# A helical minibinder against a bacterial GxxExxY protein

The target is a bacterial GxxExxY protein, possibly a single domain of it, and the binder has 64 residues.

Target sequence: MCNNEDHDLSWRVIGLAIEVHRQLGPGLLERVYEECLCYELQQAGIPFLRQSRLPLRYKATELNCGFLIDLVIDNSLIVEIKSVDQILPVHEAQLLTHLRLSRIPLGLLMNFNTAVLKDGIRRRRV

Starting design: MKKLNREEQIEAFEEALEDVNKMAKEYLEKYKNGEITKEEYENFLIGYDEESGQIKEFLKILKQ

Modelled complex:
């Protein structure tokens, strides 16, 4: 079992993502990778939420606009899934914003459209 | 996931804006040092303007 829960969770999730990438290869739609990673998380007994919306307060109500988080894993790790030619700085800026708004301090940006998945992973901590 | 009240959301967006501004400062230094090309820096600025602009608009809504 892990000696440091944050490190253990992130490398476990990366390991599952590597398995998904090994099975599917690059070039598929983001939703396909998301579905497969969620399957792997479920099989591993790791709790997660999909497509979490961060509601914006307006007066006494909440607006259903703003930010959509792909995965919140064990309420301690955000994962954003991409299938793009390259990760852009705007993608990393968006991850940072999601970390601040969710009060979850650690996030992974995963671009599955890579020959080697680890080359498509960016890690951010706030 | 924790729900934030209005004031907590303002604080979170202000922190996010500081993060994005710090990233912009880092990219400027990379460009000055020759670590990225002019095109790469200009592409960064487009994304930075989009993200920081969105944050500022949400802050305007929250602070009404």
């Amino acid at each position: 079992m892990c000696n440091n829960e944050d490190h253990d969770l992130s490398w476990r999730v990366i390991g599952l993502a590597i398995e998904v990438h090994r099975q599917l290869g690059p070039g598929l739609l983001e939703r396909v990778y998301e579905e497969c990673l969620c399957y792997e998380l479920q099989q591993a007994g790791i709790p997660f939420l999909r497509q979490s919306r961060l509601p914006l307060r307006y007066k006494a109500t909440e607006l259903n606009c703003g930010f959509l988080i792909d995965l919140v894993i064990d309420n301690s790790l955000i994962v954003e899934i991409k299938s793009v030619d390259q990760i852009l700085p705007v993608h990393e800026a968006q991850l940072l914003t999601h970390l601040r708004l969710s009060r979850i301090p650690l996030g992974l940006l995963m671009n599955f459209n890579t020959a080697v998945l680890k080359d498509g992973i960016r890690r951010r901590r706030v | 996931m924790k729900k934030l009240n209005r004031e907590e959301q303002i604080e979170a967006f202000e922190e996010a804006l500081e993060d994005v501004n710090k990233m912009a400062k880092e990219y400027l230094e990379k460009y000055k040092n020759g670590e990225i090309t002019k095109e790469e820096y200009e592409n960064f600025l487009i994304g930075y303007d989009e993200e920081s602009g969105q944050i500022k608009e949400f802050l305007k809504i929250l602070k009404q």

The starting design lays two helices against the target. At one end of the interface, binder M23, Y27 and F44 gather around target P89. In the middle, binder A16 and E51 meet the target helix at T97, while binder E11, E15 and D19 form salt bridges with the target's R100 and R103. Binder F13, F58 and L62 cover a hydrophobic patch formed by target loop residues L56 and F67, and the binder's N-terminal loop adds contacts through M1 and L4.

All structures and binding effects here are model predictions, and experiments might show something different. Each trial makes one mutation in the binder and is compared with the current lead, initially the starting design.

## Along the two binder helices

Trial 1 is I55V, and predicted binding moves neither up nor down. Binder I55, on helix 2, only grazes target T97, and valine does the same. The lost methyl group apparently contributes little to so marginal a contact. The current lead keeps isoleucine.

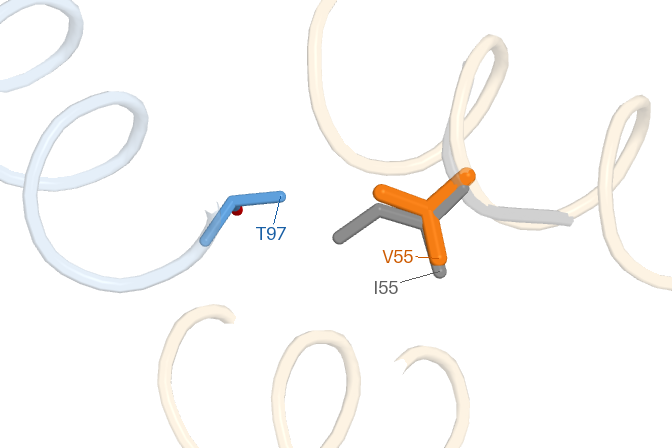
I55V beside target T97, with the old side chain gray, the new one orange and target residues blue, as in all the close-ups. Dashes in these pictures mark polar contacts in a single prediction; the text goes by what most predictions agree on, which may be fewer bonds.

Trial 2 is L62Y, which the model says likely diminishes binding. Near the end of helix 2, the leucine rests against target L56 and R57. Tyrosine stays on R57 and hydrogen-bonds to its backbone, but leaves L56, as does neighboring binder I61. The new bond seems a poor trade for that hydrophobic cover, and leucine stays.

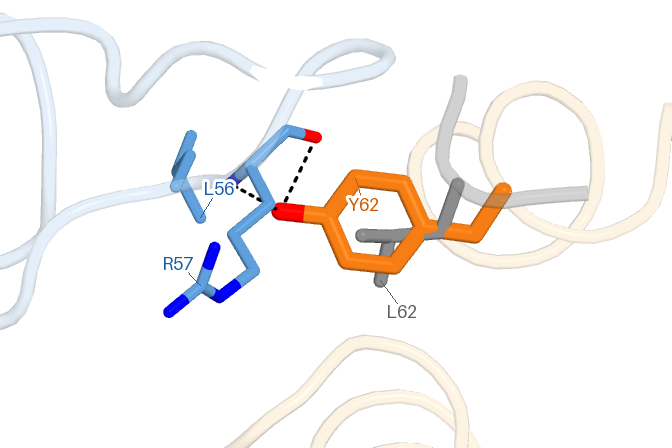
L62Y with target L56 and R57.

Trial 3, M23H, gives a far worse predicted binder. The methionine reaches from helix 1 to target P89 and A93, whereas histidine only brushes target E92. A flexible, nonpolar chain probably fits this small hydrophobic surface much better than a shorter, polar ring. The mutation is dropped.

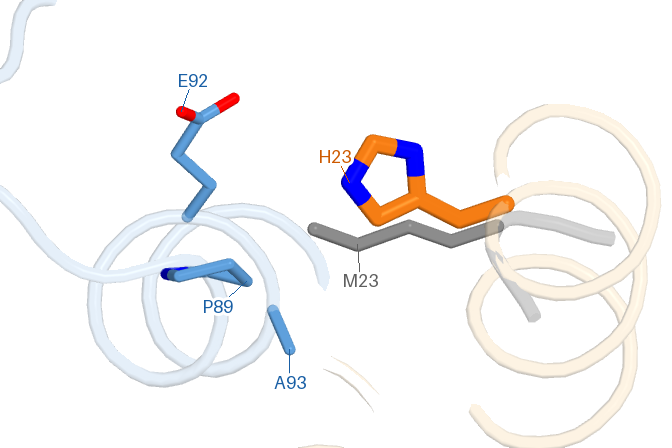
M23H with target P89, E92 and A93.

With E50R in trial 4, the modelled complex seems just as tightly bound. The glutamate on helix 2 hardly reaches target V90, and arginine finds no lasting partner. Binder Q9 also slips off target L56, at no evident cost. Position 50 looks too peripheral for a charge reversal to matter, and the current lead is unchanged.

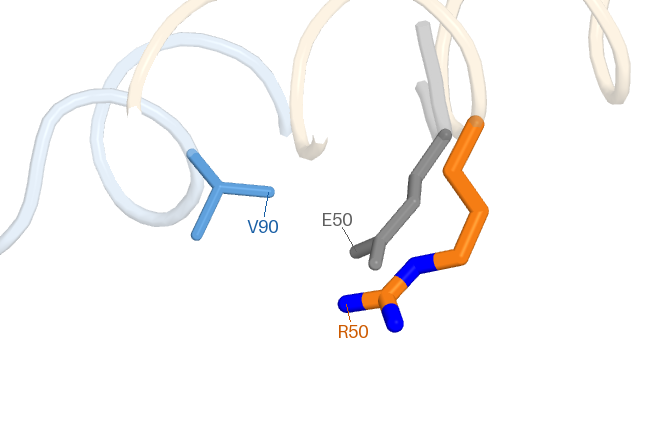
E50R near target V90.

Trial 5 is Q54K, and predicted binding goes up. Glutamine and lysine both lie against target F67 from helix 2, so the contacts do not explain the gain. Lysine's long hydrocarbon stem and positive tip can suit an aromatic ring, but that is only a possibility here. Q54K enters the current lead.

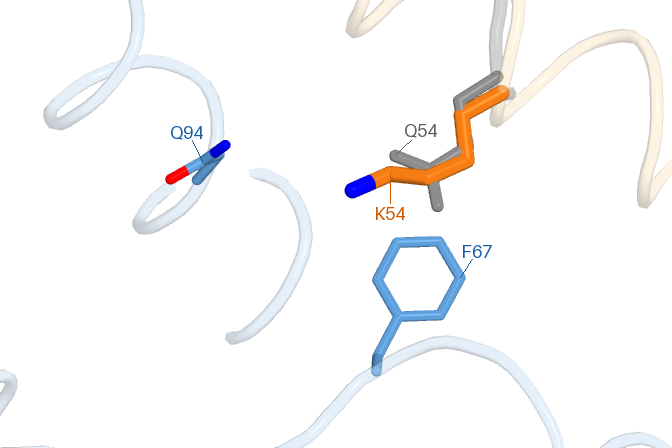
Q54K with target F67 and Q94.

In trial 6, the model suggests that F58D weakens binding. In the current lead, this helix 2 phenylalanine spans target L56, C65 and F67, while aspartate reaches only L56. The likely cost is lost hydrophobic contact, together with a charge placed against a nonpolar patch. Phenylalanine is retained.

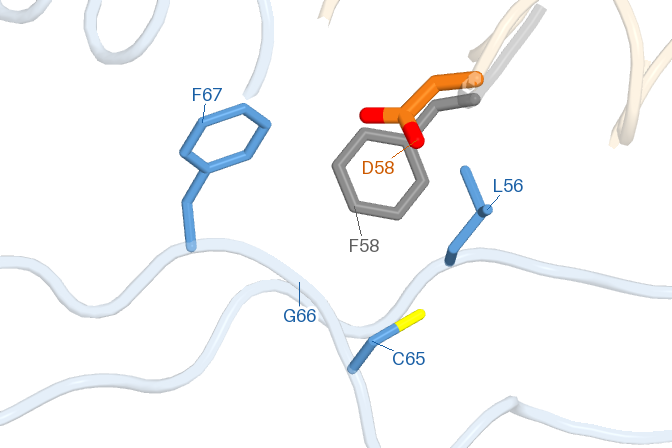
F58D with target L56, C65, G66 and F67.

Trial 7, E51Q, yields a better predicted binder. Like the glutamate, glutamine sits against target A93 and Q94 and hydrogen-bonds to target T97. On the other helix, binder M23 gains contact with target L96. An amide may be easier to bury here than a carboxylate, which has no positive partner among these contacts. The current lead now carries Q54K + E51Q.

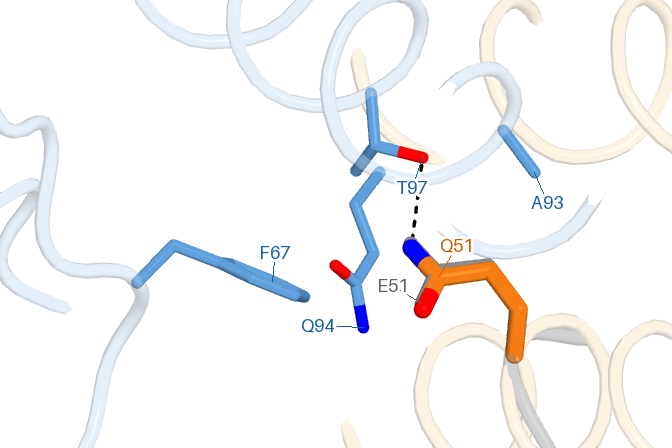
E51Q with target F67, A93, Q94 and T97.

## The target's arginines and the loop around L56

With E15R in trial 8, the predicted complex seems more loosely bound. Binder E15, on helix 1, forms salt bridges with target R100 and R103. Arginine still touches R100 but replaces those attractions with a like charge, and binder K2 now lies close to target R103 as well. Repulsion is the plausible cause, and glutamate stays.

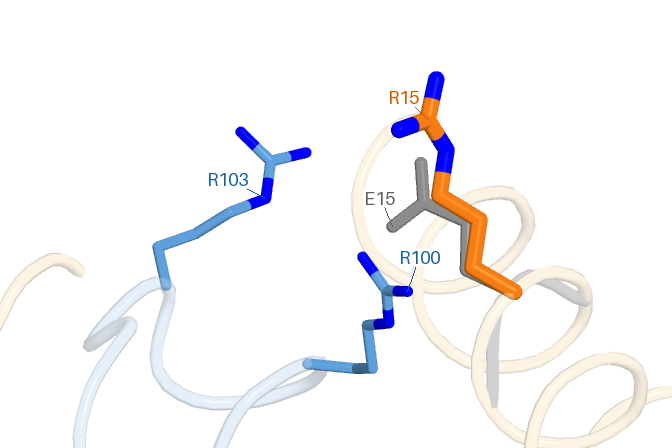
E15R with target R100 and R103.

Trial 9 is L62W, and predicted binding falls sharply. Tryptophan touches target R57, Y58 and L63 but gives up target L56. Binder I61 also shifts from L56 to target Y58, and binder Q9 loses its hydrogen bond to the backbone of target P55. As with tyrosine, a bulky ring seems to disturb the fit around L56, and new contacts do not compensate. The current lead keeps leucine.

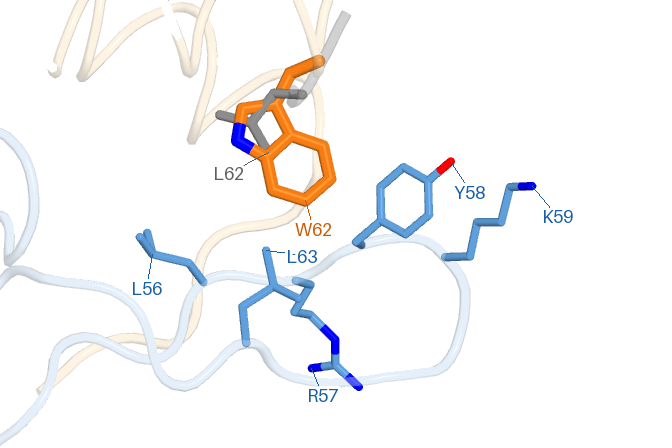
L62W with target L56, R57, Y58, K59 and L63.

Trial 10 is A16G, which the model expects to reduce binding. The alanine's methyl group nestles against target T97 and R100, while glycine has only a faint contact with R100. Binder F58 also loses target C65. Glycine probably leaves a gap and may destabilize helix 1, so alanine remains.

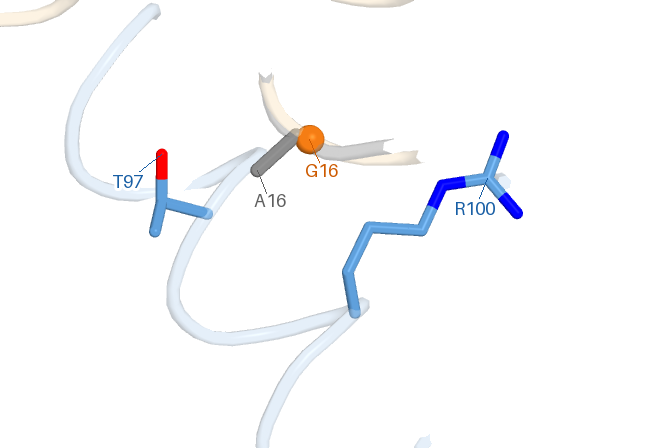
A16G with target T97 and R100.

Trial 11, L4R, makes a much worse binder in the prediction. In the current lead, this N-terminal loop leucine leans on target R103. Arginine keeps the contact but sets two positive charges side by side. Binder E15 loses its salt bridge to R103, binder M1 its backbone hydrogen bond to target N75, and binder Q51 its contact with target A93. Repulsion may be unsettling the wider interface, and the mutation is discarded.

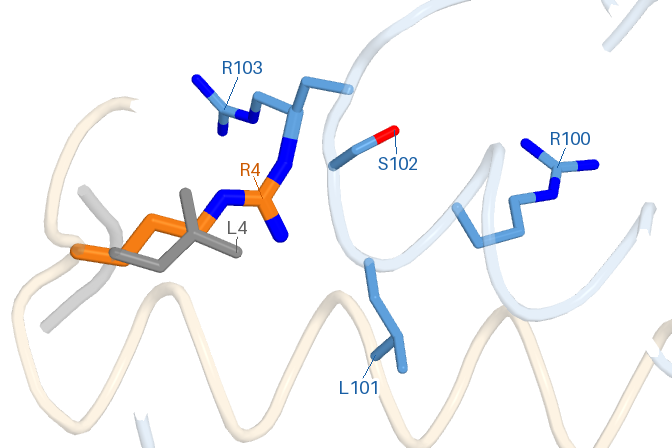
L4R with target R100, L101, S102 and R103.

## The face of the target helix

With G47R in trial 12, the modelled complex appears less tightly bound. The glycine on helix 2 scarcely meets target V90. Arginine makes firmer contact there, and binder K54 now touches target G66 and hydrogen-bonds to its backbone. However, binder Q51 loses target Q94 and binder L62 loses target R57. The large side chain may nudge the helix out of place. Glycine stays.

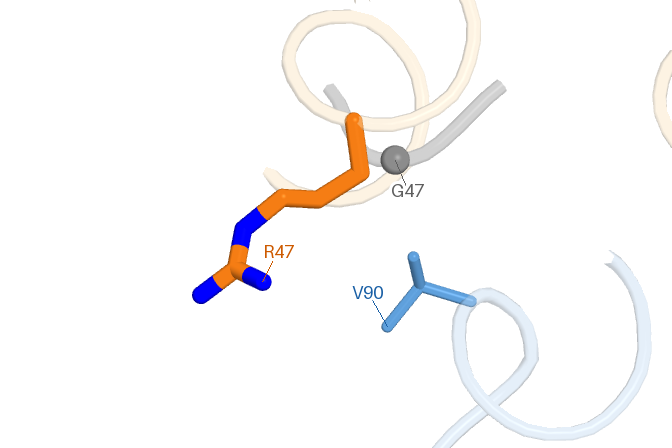
G47R beside target V90.

Trial 13 is Q51F, and predicted binding holds about level. Phenylalanine covers the same target residues, A93, Q94 and T97, but cannot hydrogen-bond to the threonine. That bond therefore appears dispensable when a larger nonpolar surface takes its place. The current lead keeps glutamine.

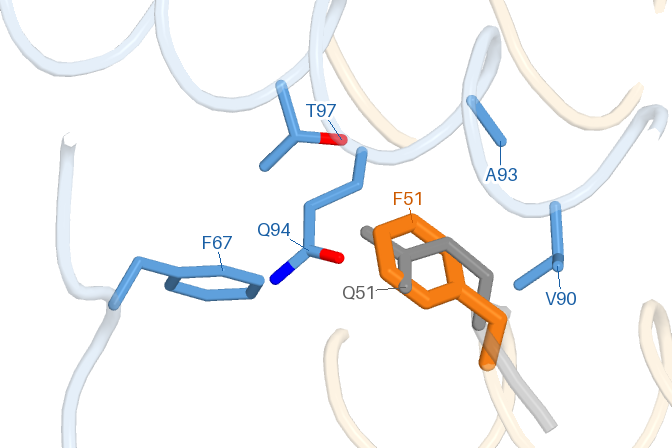
Q51F with target F67, V90, A93, Q94 and T97.

In trial 14, the model indicates that A12D greatly diminishes binding. The alanine on helix 1 sits against target L101. Aspartate leaves it for a salt bridge with target R103, while binder E15 loses its own bridge to that arginine. Binder D19 and M23 both come away from target L96. The new acid seems merely to displace an existing partner while sacrificing a snug hydrophobic contact, and it is not kept.

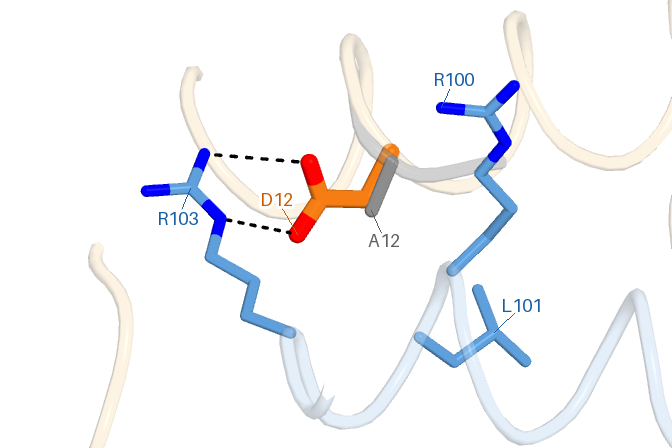
A12D with target R100, L101 and R103.

Trial 15, Q51A, gives a worse predicted binder. Alanine only skims target A93, losing target Q94 and the hydrogen bond to T97. Binder A12 and V20 gain contact with target R100 and A93 respectively, but binder M23 and Y27 leave target P89, and M23 also leaves L96. Since phenylalanine is tolerated, lost bulk is a likelier explanation than the missing bond alone. Glutamine stays.

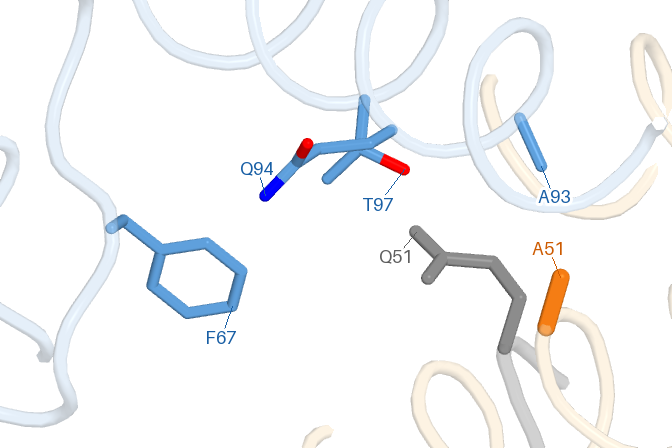
Q51A with target F67, A93, Q94 and T97.

## Aromatic residues on helix 1

With Y27W in trial 16, the complex is modelled as about equally tightly bound. Both rings rest on target P89. Proline pairs well with aromatic faces, and the larger ring finds no further partner. The current lead retains tyrosine.

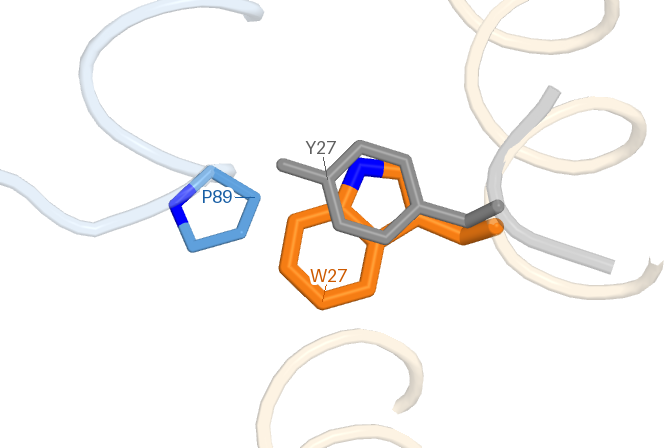
Y27W against target P89.

Trial 17 is F13Y, and predicted binding rises. Binder F13 touches target L56, F67 and L101. Tyrosine keeps the latter two and hydrogen-bonds to the backbone of target P55. Binder Q9 gives up its own bond to that backbone, though it now lies against P55 and bonds to target E62. Binder I55 gains target F67, while binder Q51 and F58 lose target A93 and C65 respectively. The hydroxyl plausibly anchors the target loop while the ring preserves most of its packing. F13Y joins the current lead.

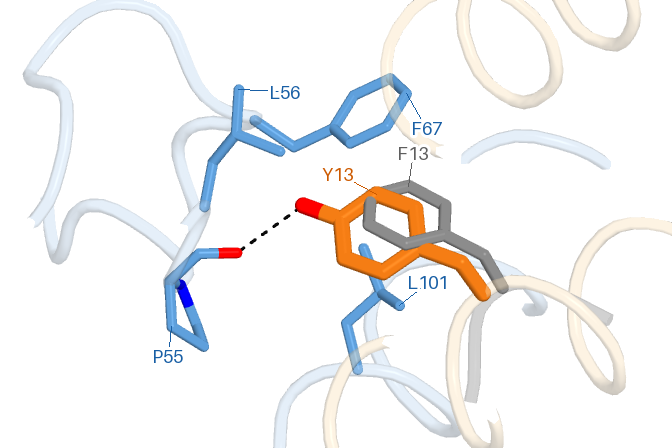
F13Y with target P55, L56, F67 and L101.

Trial 18 is Y27F, which by the model's account likely has no effect on binding. Phenylalanine stays on target P89, although binder M1 and M23 lose target L54 and L96 respectively. Together with the tryptophan result, this suggests that the type of ring matters little here. Tyrosine is kept.

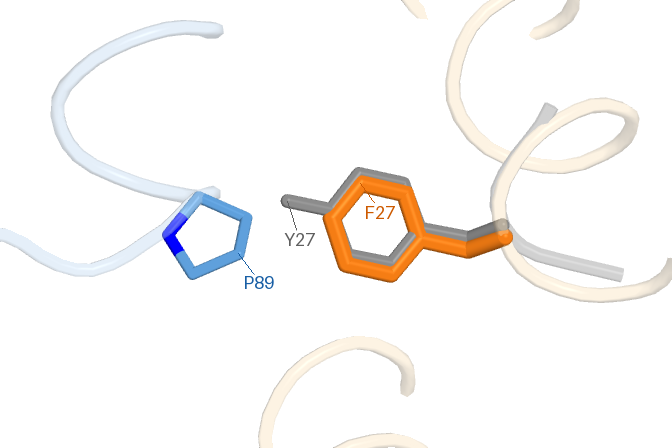
Y27F against target P89.

## The final design and the target's preferences

The best design is F13Y + E51Q + Q54K. It has a confidently modelled interface and is predicted to bind far better than the starting design.

Final sequence: MKKLNREEQIEAYEEALEDVNKMAKEYLEKYKNGEITKEEYENFLIGYDEQSGKIKEFLKILKQ

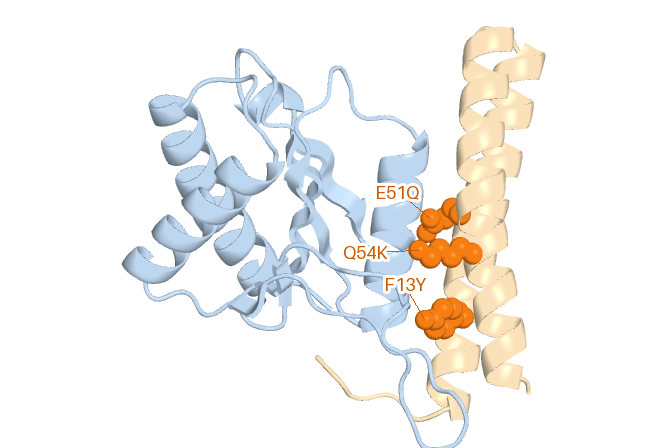
The whole final complex, with the target pale blue, the binder pale orange and the side chains that differ from the start shown as orange spheres.

Around target L56 and F67, the predictions favor well-fitted hydrophobic residues: phenylalanine at binder position 58 and leucine at 62. Tyrosine at 13 adds a backbone hydrogen bond beside this patch, and lysine is preferred to glutamine at 54, for uncertain reasons.

Along the target helix, they favor alanine at binder positions 12 and 16, methionine at 23 and glycine over arginine at 47. Position 51 does best with a sizeable uncharged side chain, either glutamine or phenylalanine. Position 27 accepts all three aromatics tried, and the mutations at 50 and 55 make little difference.

Near target R100 and R103, the predictions favor glutamate at binder position 15 and leucine at 4, and argue against positive charge at either. Other things to avoid are aspartate at the hydrophobic contacts 12 and 58, histidine at 23, bulky rings at 62, and shrinking 16 or 51. In these models, a new salt bridge or hydrogen bond does not pay when it comes at the expense of the surrounding fit.